# Editing a nanobody against DnaA

The target is the bacterial chromosomal replication initiation ATPase DnaA.

Target sequence: MTARQIAMYLCRELTDLSTPRIASVFGGRDRETVERADRKIRNLMAERRSIYNQMTELTLRVKDAGG

Starting nanobody, numbered sequentially rather than by an antibody scheme: EVQLVESGGGLVQPGGSLRLSCAASGRTISTFAMAWFRQAPGQEREFVAGIGGGPGVTLYADSVRGRFTNSRDNSKNTLYLQMNSLRAEDTAVYYCAAAREGRLKHVTSPDRADYWGQGTLVTVSS

The predicted pose of the binder on its target:
């Protein structure tokens, strides 16, 4: 699980950016890369509570930083 | 068709606790994004807490962070809001909302949600 994969997941969860736009922001990746990252992060959260807790904490910090 | 029914509201003293429930029927809600909103008299509905489609992360309004806990029990098709350390400014009608798209962004404002409950009144009074 990489920081880029996490960022792609959070962009899909929290912003109105389209999948192609998210791919462009992260170095011209294609939409399939964004979809795979989203699915990987969601699967890890389902399988491992520690990852779910980390993602919930990161979401709170992103909201706070944007405030 | 999804129907949402809130319950658990009531009168409580400042510093007290309440647990709200939002029971869903018609369809399973495990993949929906869901949120609680509240509306005090003379004010617009305000976001309180949301959870993304499962598994999904949880987001809270700054005014309730640390005091309220949002959770979902998929086996009971029910969303919960545990409210601790209640204050007079928490007095409002609390509404449950859901969005089919399953992302938090669709339940952080009231105009994007697909389904709404009728609300449950919470009164915090000394």
């Amino acid at each position: 699980m990489t920081a880029r994969q996490i960022a792609m997941y959070l962009c899909r969860e929290l912003t109105d950016l389209s999948t192609p736009r998210i791919a462009s922001v992260f170095g011209g990746r294609d939409r399939e890369t964004v979809e795979r990252a989203d699915r990987k992060i969601r699967n890890l959260m389902a399988e491992r509570r520690s990852i779910y807790n980390q993602m919930t904490e990161l979401t709170l910090r992103v909201k706070d930083a944007g405030g | 068709e999804v129907q949402l029914v809130e319950s658990g509201g009531g009168l409580v003293q400042p510093g007290g606790s309440l647990r709200l429930s939002c029971a869903a029927s018609g369809r399973t809600i495990s993949t929906f994004a869901m949120a609680w909103f509240r509306q005090a008299p003379g004010q617009e509905r305000e976001f309180v807490a949301g959870i993304g489609g499962g598994p999904g992360v949880t987001l809270y309004a700054d005014s309730v962070r640390g005091r309220f806990t949002n959770s979902r029990d998929n086996s009971k098709n029910t969303l919960y809001l545990q409210m601790n350390s209640l204050r007079a400014e928490d007095t409002a009608v609390y509404y449950c909302a859901a969005a089919r798209e399953g992302r938090l962004k669709h339940v952080t404002s009231p105009d994007r949600a697909d389904y709404w409950g009728q609300g449950t009144l919470v009164t915090v009074s000394s």

All structures and binding effects described here come from computation, and none has been measured.

## CDR2 and its neighbouring loops

What happens with P to Y at position 55 and G to A at 56 in CDR2, plus G to R at 102 and R to Y at 112 in CDR3?

Result: Predicted affinity is lower, so the starting design remains the template, the best design so far. The edits replace a proline resting against target R42, M45 and A46, a glycine whose backbone hydrogen-bonds to target Y52, another beside target E13, and an arginine paired with target D16. The candidate cannot be placed reliably, and no single edit can be blamed.

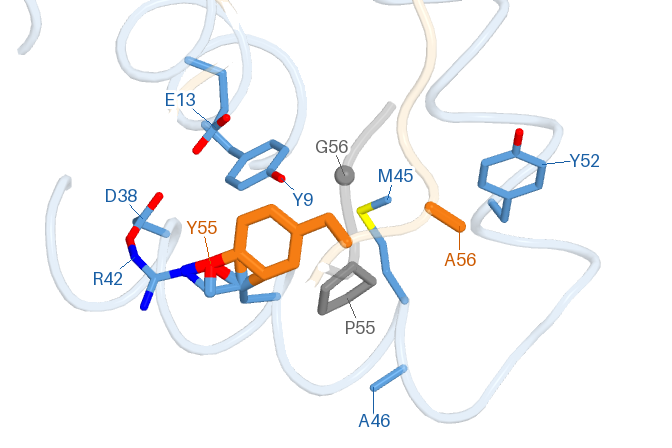
Edits at 55 and 56 near target R42, M45, A46 and Y52, with old side chains gray, new ones orange and target residues blue. The close-ups each come from a single predicted structure, whose polar contacts are dashed; only those that persist from model to model count as bonds in the text.

How does V to P at position 57, in CDR2, fare alone?

Result: Predicted affinity is higher, and this becomes the template. Valine lies against target M55, T56 and T59; proline keeps both threonines and trades M55 for E13. Binder P55 shifts from target R42 toward Y52. The ring may stiffen the loop in a shape that suits these helices.

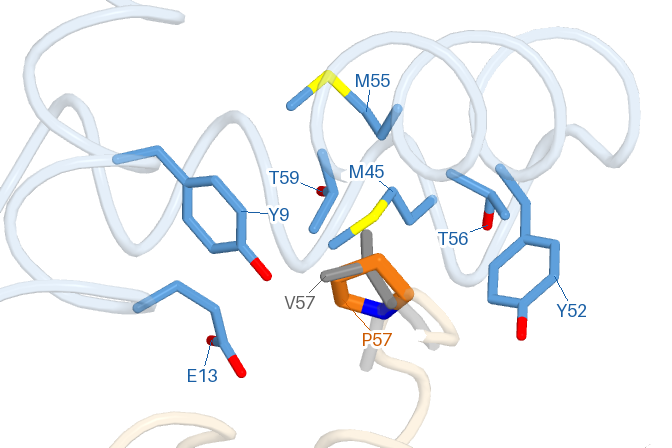
V to P at 57, with target E13, M55, T56 and T59.

What about T to I at position 58 in CDR2, with H to G at 106 in CDR3?

Result: The pair gives higher predicted affinity and is carried forward. Both residues at 58 only graze target Y52, T56 and L60, and 106 makes no lasting contact before or after. The contacts do not explain the gain.

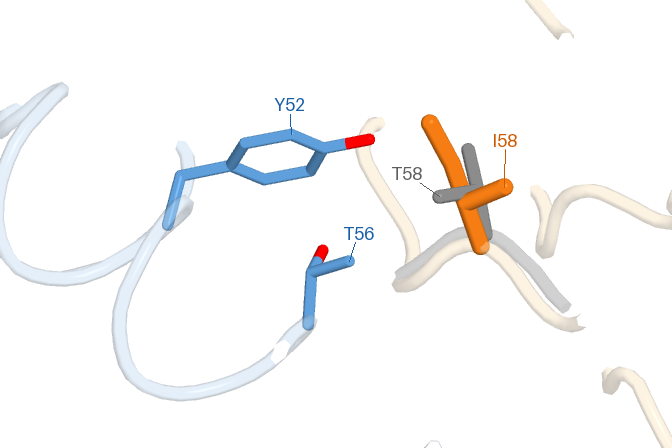
T to I at 58, beside target Y52 and T56.

What follows from I to T at position 29 in CDR1 and G to Y at 54 in CDR2?

Result: Predicted affinity is higher, and both edits join the template. Glycine only brushes target R42, whereas tyrosine lies against A46 and hydrogen-bonds to R42 through its backbone. Binder P55 also returns to R42. Position 29 stays off the interface, so the added aromatic surface is the likelier cause, though it is not tested alone.

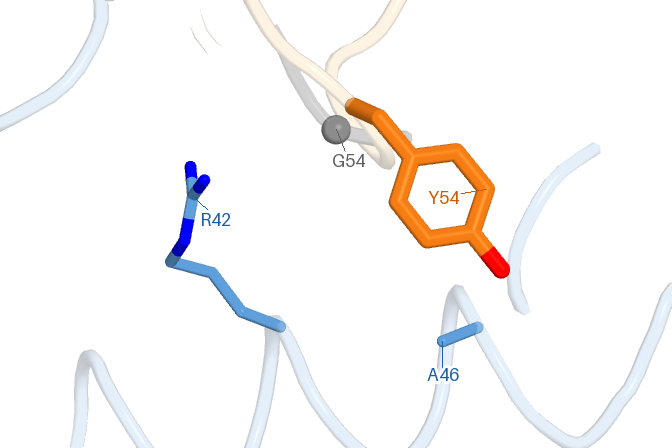
G to Y at 54, with target R42 and A46.

Within CDR2, what do P to R at position 57 and L to F at 59 do?

Result: Predicted affinity is far lower, and the template stands. P57 sits among target E13, M45, T56 and T59, while binder L59 meets target L60 and K63. The candidate has no dependable binding position. Either larger side chain could crowd this surface.

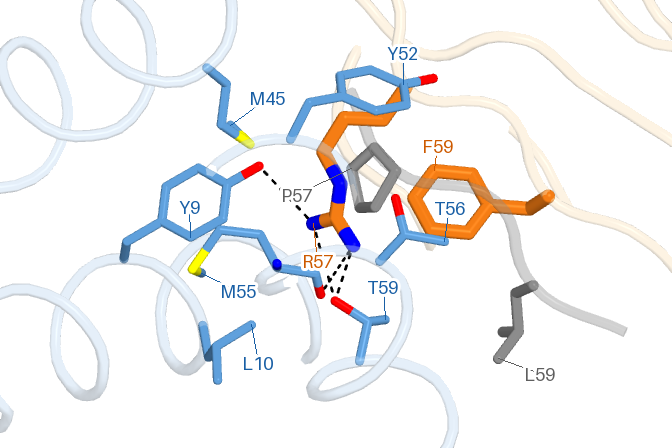
Edits at 57 and 59, near target M45, T56 and T59.

How does the design respond to F to Y at position 32 in CDR1, with D to S at 111 and A to P at 113 in CDR3?

Result: All three are kept, as predicted affinity is higher. None of these positions touches the target consistently, before or after. An effect on loop shape or overall charge is possible, but the contacts offer no explanation.

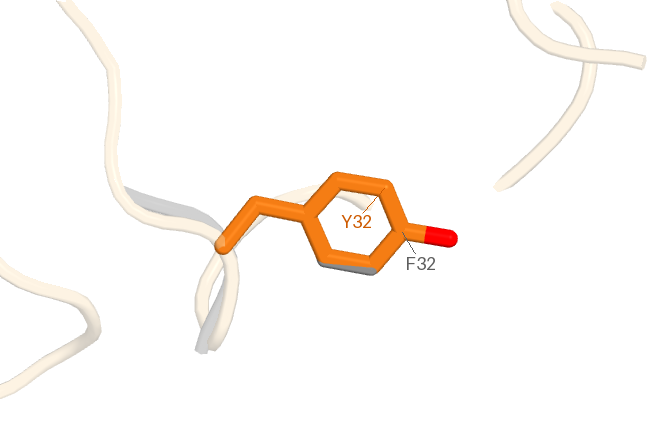
F to Y at 32, with no target residue close enough to draw.

## The CDR2 stretch from 52 to 59

What comes of G to S at position 53 and L to P at 59?

Result: This candidate is set aside, with much lower predicted affinity. G53 sits at the edge of target R42, and leucine covers target T59, L60 and K63. No trustworthy complex emerges. Proline removes a backbone hydrogen-bond donor and could distort the strand, while serine could hinder a tight turn.

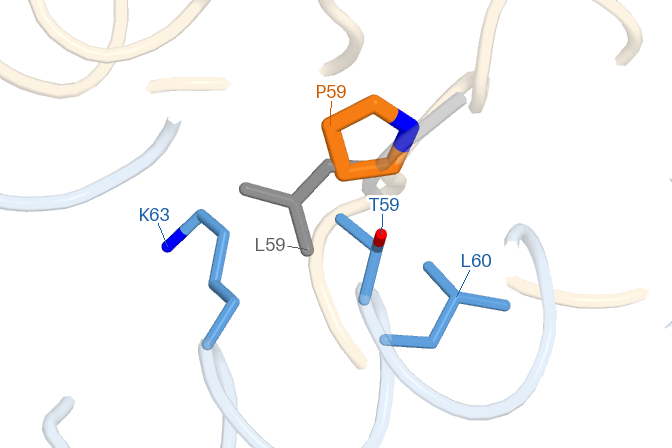
L to P at 59, facing target T59, L60 and K63.

What if Y to I at position 54 is combined with P to T at both 55 and 57?

Result: Predicted affinity is far lower, leaving the template unchanged. The three original rings together cover target E13, R42, M45, A46, T56 and T59. With branched side chains in their place, the binding position becomes uncertain, perhaps because the loop loses both rigidity and fit.

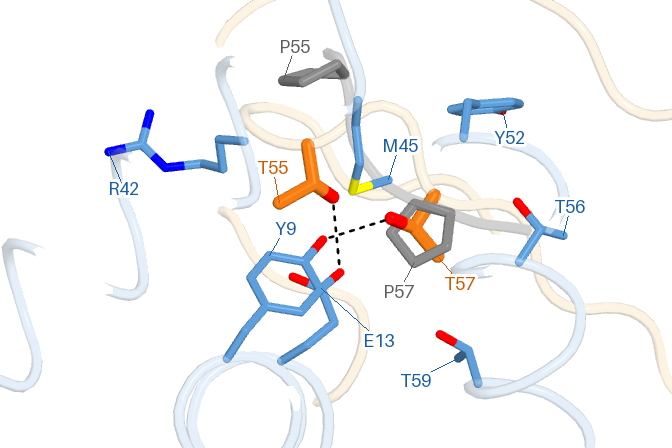
P to T at 55 and 57, near target E13, R42, M45 and T56.

And G to F at position 52, together with I to V at 58?

Result: Much lower predicted affinity rules this pair out. Binder G52 just reaches target E13, and I58 skims target Y52, T56 and L60. The new contacts cannot be read reliably. Valine is a modest trim, so fitting a phenyl ring where there was no side chain seems the likelier difficulty.

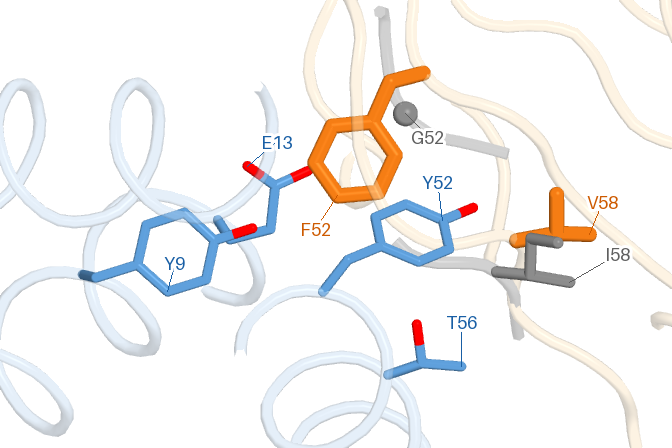
Edits at 52 and 58, with target Y9, E13, Y52 and T56.

What is the effect of A to P at position 33 in CDR1, with P to G at 55 and G to A at 56?

Result: Predicted affinity is far lower, and the edits are dropped. Glycine at 55 gives up proline's contacts with target R42, M45 and A46. A56 touches target Y52 but lacks the earlier backbone hydrogen bond, and binder Y54 loses its bond to target R42. A new salt bridge from binder K105 to target D16 apparently cannot compensate. Position 33 remains off the interface.

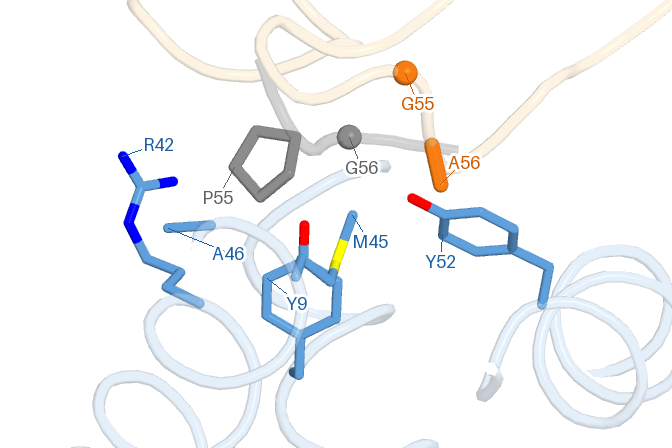
Edits at 55 and 56, beside target R42, M45, A46 and Y52.

How do Y to F at position 54, G to K at 56, I to V at 58 and L to V at 59 fare together?

Result: Predicted affinity is higher, making this the new template. F54 keeps tyrosine's contacts and adds packing against target R42. K56 retains the backbone bond to target Y52, so glycine is not required there. V58 remains peripheral, and V59 holds target T59 and L60 but releases K63. Binder P57 loses target M45, T56 and T59. With this mix of gains and losses, no one edit earns the credit.

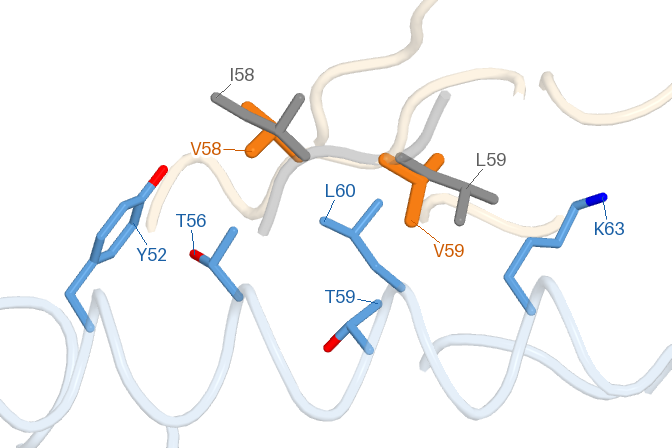
Valines introduced at 58 and 59, near target T56, T59, L60 and K63.

## CDR3 alongside CDR2

In CDR3, what happens with G to T at position 102 and R to N at 112?

Result: The template stays, because predicted affinity is far lower. G102 lies just beside target E13, and R112 forms a salt bridge with target D16. The candidate finds no convincing placement. Short, neutral asparagine cannot replace that charge pair, though threonine at 102 may also disturb the loop.

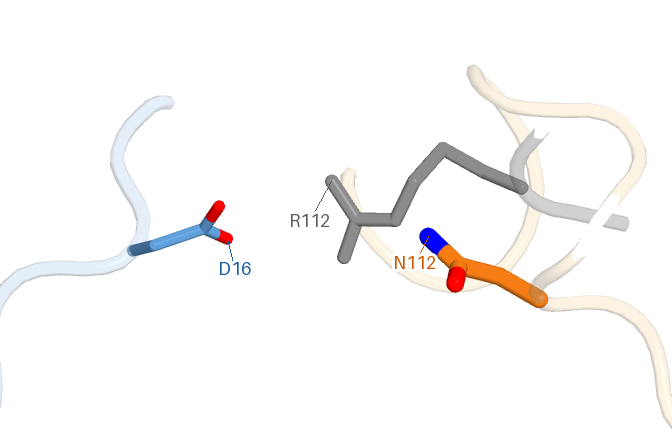
R to N at 112, opposite target D16.

What about F to Y at position 54 in CDR2, with R to N at 103 and K to A at 105 in CDR3?

Result: Predicted affinity is much lower, and none is kept. R103 forms salt bridges with target E13 and D38, despite the nearby positive R12 and R42. K105 lies along target L14 and T15, hydrogen-bonding to the backbones of E13 and T15. The candidate's placement is unreliable. Since earlier templates accept Y54, losing the two long, basic side chains is the more plausible cause.

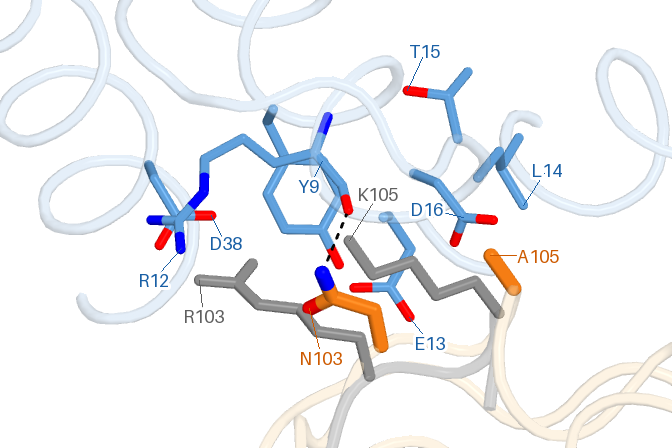
Edits at 103 and 105, with target R12, E13, L14, T15 and D38.

Where do P to L at position 55 and V to A at 58 in CDR2, plus L to I at 104 in CDR3, lead?

Result: They lead to far lower predicted affinity and are discarded. P55 fits against target R42, M45 and A46, V58 makes only glancing contact, and L104 rests on target E13 and L14. No clear complex is predicted. All three replacements are nonpolar, suggesting that shape matters as well as hydrophobicity somewhere in this set.

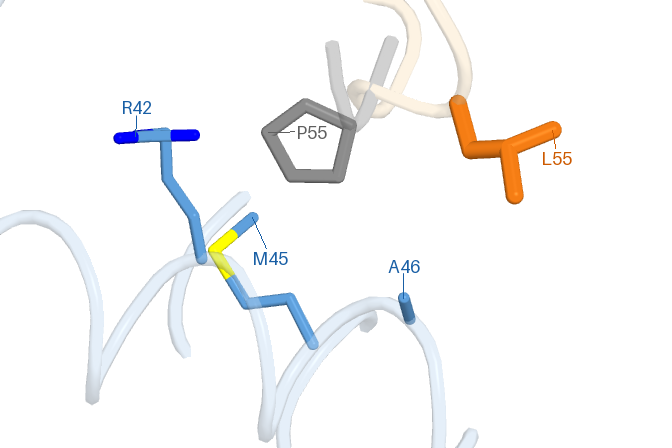
P to L at 55, against target R42, M45 and A46.

How does CDR2 take F to G at position 54, P to V at 57 and V to L at 59?

Result: Predicted affinity is much lower, so the template holds. The edits remove the ring on target R42 and A46 and the proline on E13, and enlarge the residue on target T59 and L60. The binding position is unresolved. Each restored residue works in the starting design, so their effect probably depends on the surrounding edits.

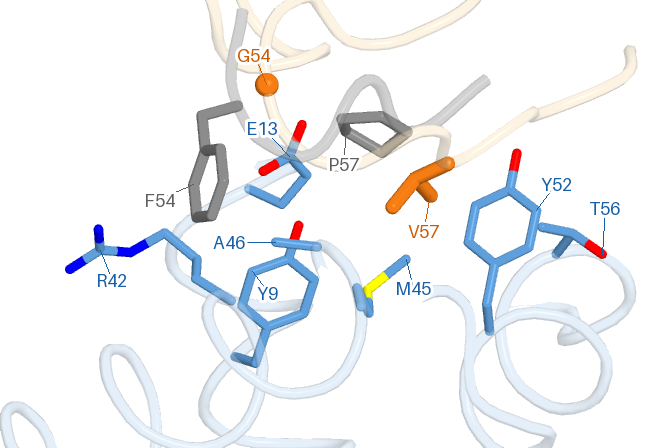
Edits at 54 and 57, near target E13, R42 and A46.

What does T to K at position 108, in CDR3, do by itself?

Result: This one edit gives far lower predicted affinity and is rejected. Threonine sits against target K63, while lysine leaves it and only brushes target L14. Elsewhere, binder F54 loses its hydrogen bond to target R42, R103 its packing on R42, and V59 its contact with target L60. Repulsion between the lysines, or extra length, may displace the binder.

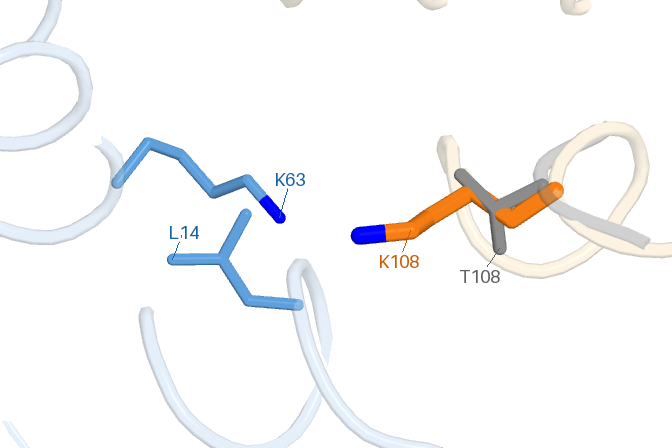
T to K at 108 near target L14 and K63, with the old binder laid onto the new pose.

What results from L to Y at position 104 and R to M at 112, both in CDR3?

Result: Predicted affinity is far lower, and the template is retained. L104 nestles against target E13 and L14, with a backbone hydrogen bond to E13, and R112 pairs with target D16. The candidate cannot be positioned with confidence. Tyrosine may be too bulky, and methionine has no charge to offer D16.

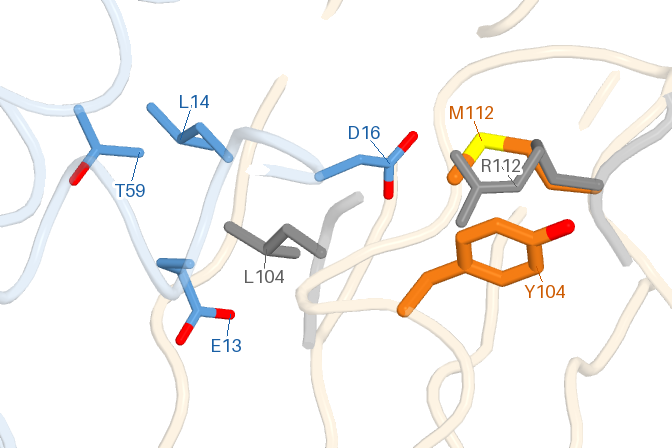
Edits at 104 and 112 near target E13, L14 and D16, with the candidate laid onto the earlier design's pose.

## The whole interface

The best design is the template that introduces F54, K56, V58 and V59. It also carries T29, Y32, P57, G106, S111 and P113. Its predicted affinity is far higher than the starting design's, and its interface is modelled with confidence.

Final sequence: EVQLVESGGGLVQPGGSLRLSCAASGRTTSTYAMAWFRQAPGQEREFVAGIGGFPKPVVYADSVRGRFTNSRDNSKNTLYLQMNSLRAEDTAVYYCAAAREGRLKGVTSPSRPDYWGQGTLVTVSS

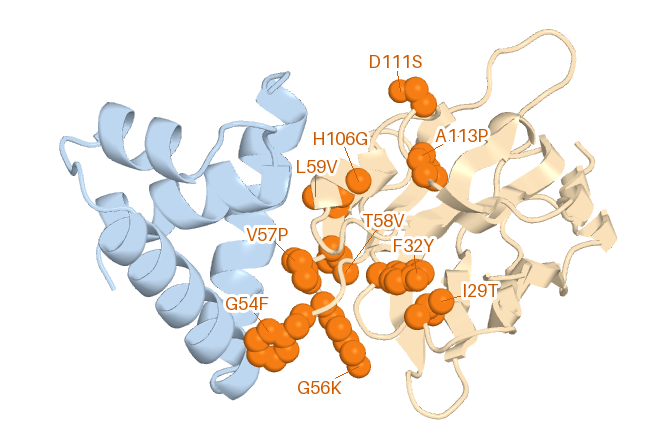
The final complex, with the target pale blue, the binder pale orange and side chains that differ from the start as orange spheres.

In CDR2, the predictions favor an aromatic residue at 54 and proline at 55, covering target R42, M45 and A46. They also favor a backbone hydrogen bond from 56 to target Y52, proline at 57, and valine or leucine at 59 against target T59 and L60.

In CDR3, they favor R103 for target E13 and D38, L104 against target E13 and L14, K105 along target L14 and T15, and R112 for target D16. Compact, neutral T108 suits target K63.

The clearest thing to avoid is lysine at 108. Predicted affinity is also lower in every candidate that replaces binder P55, R103, L104, K105 or R112, or the glycines at 52, 53 or 102. Those edits always come with others, so the evidence against each alone is weaker.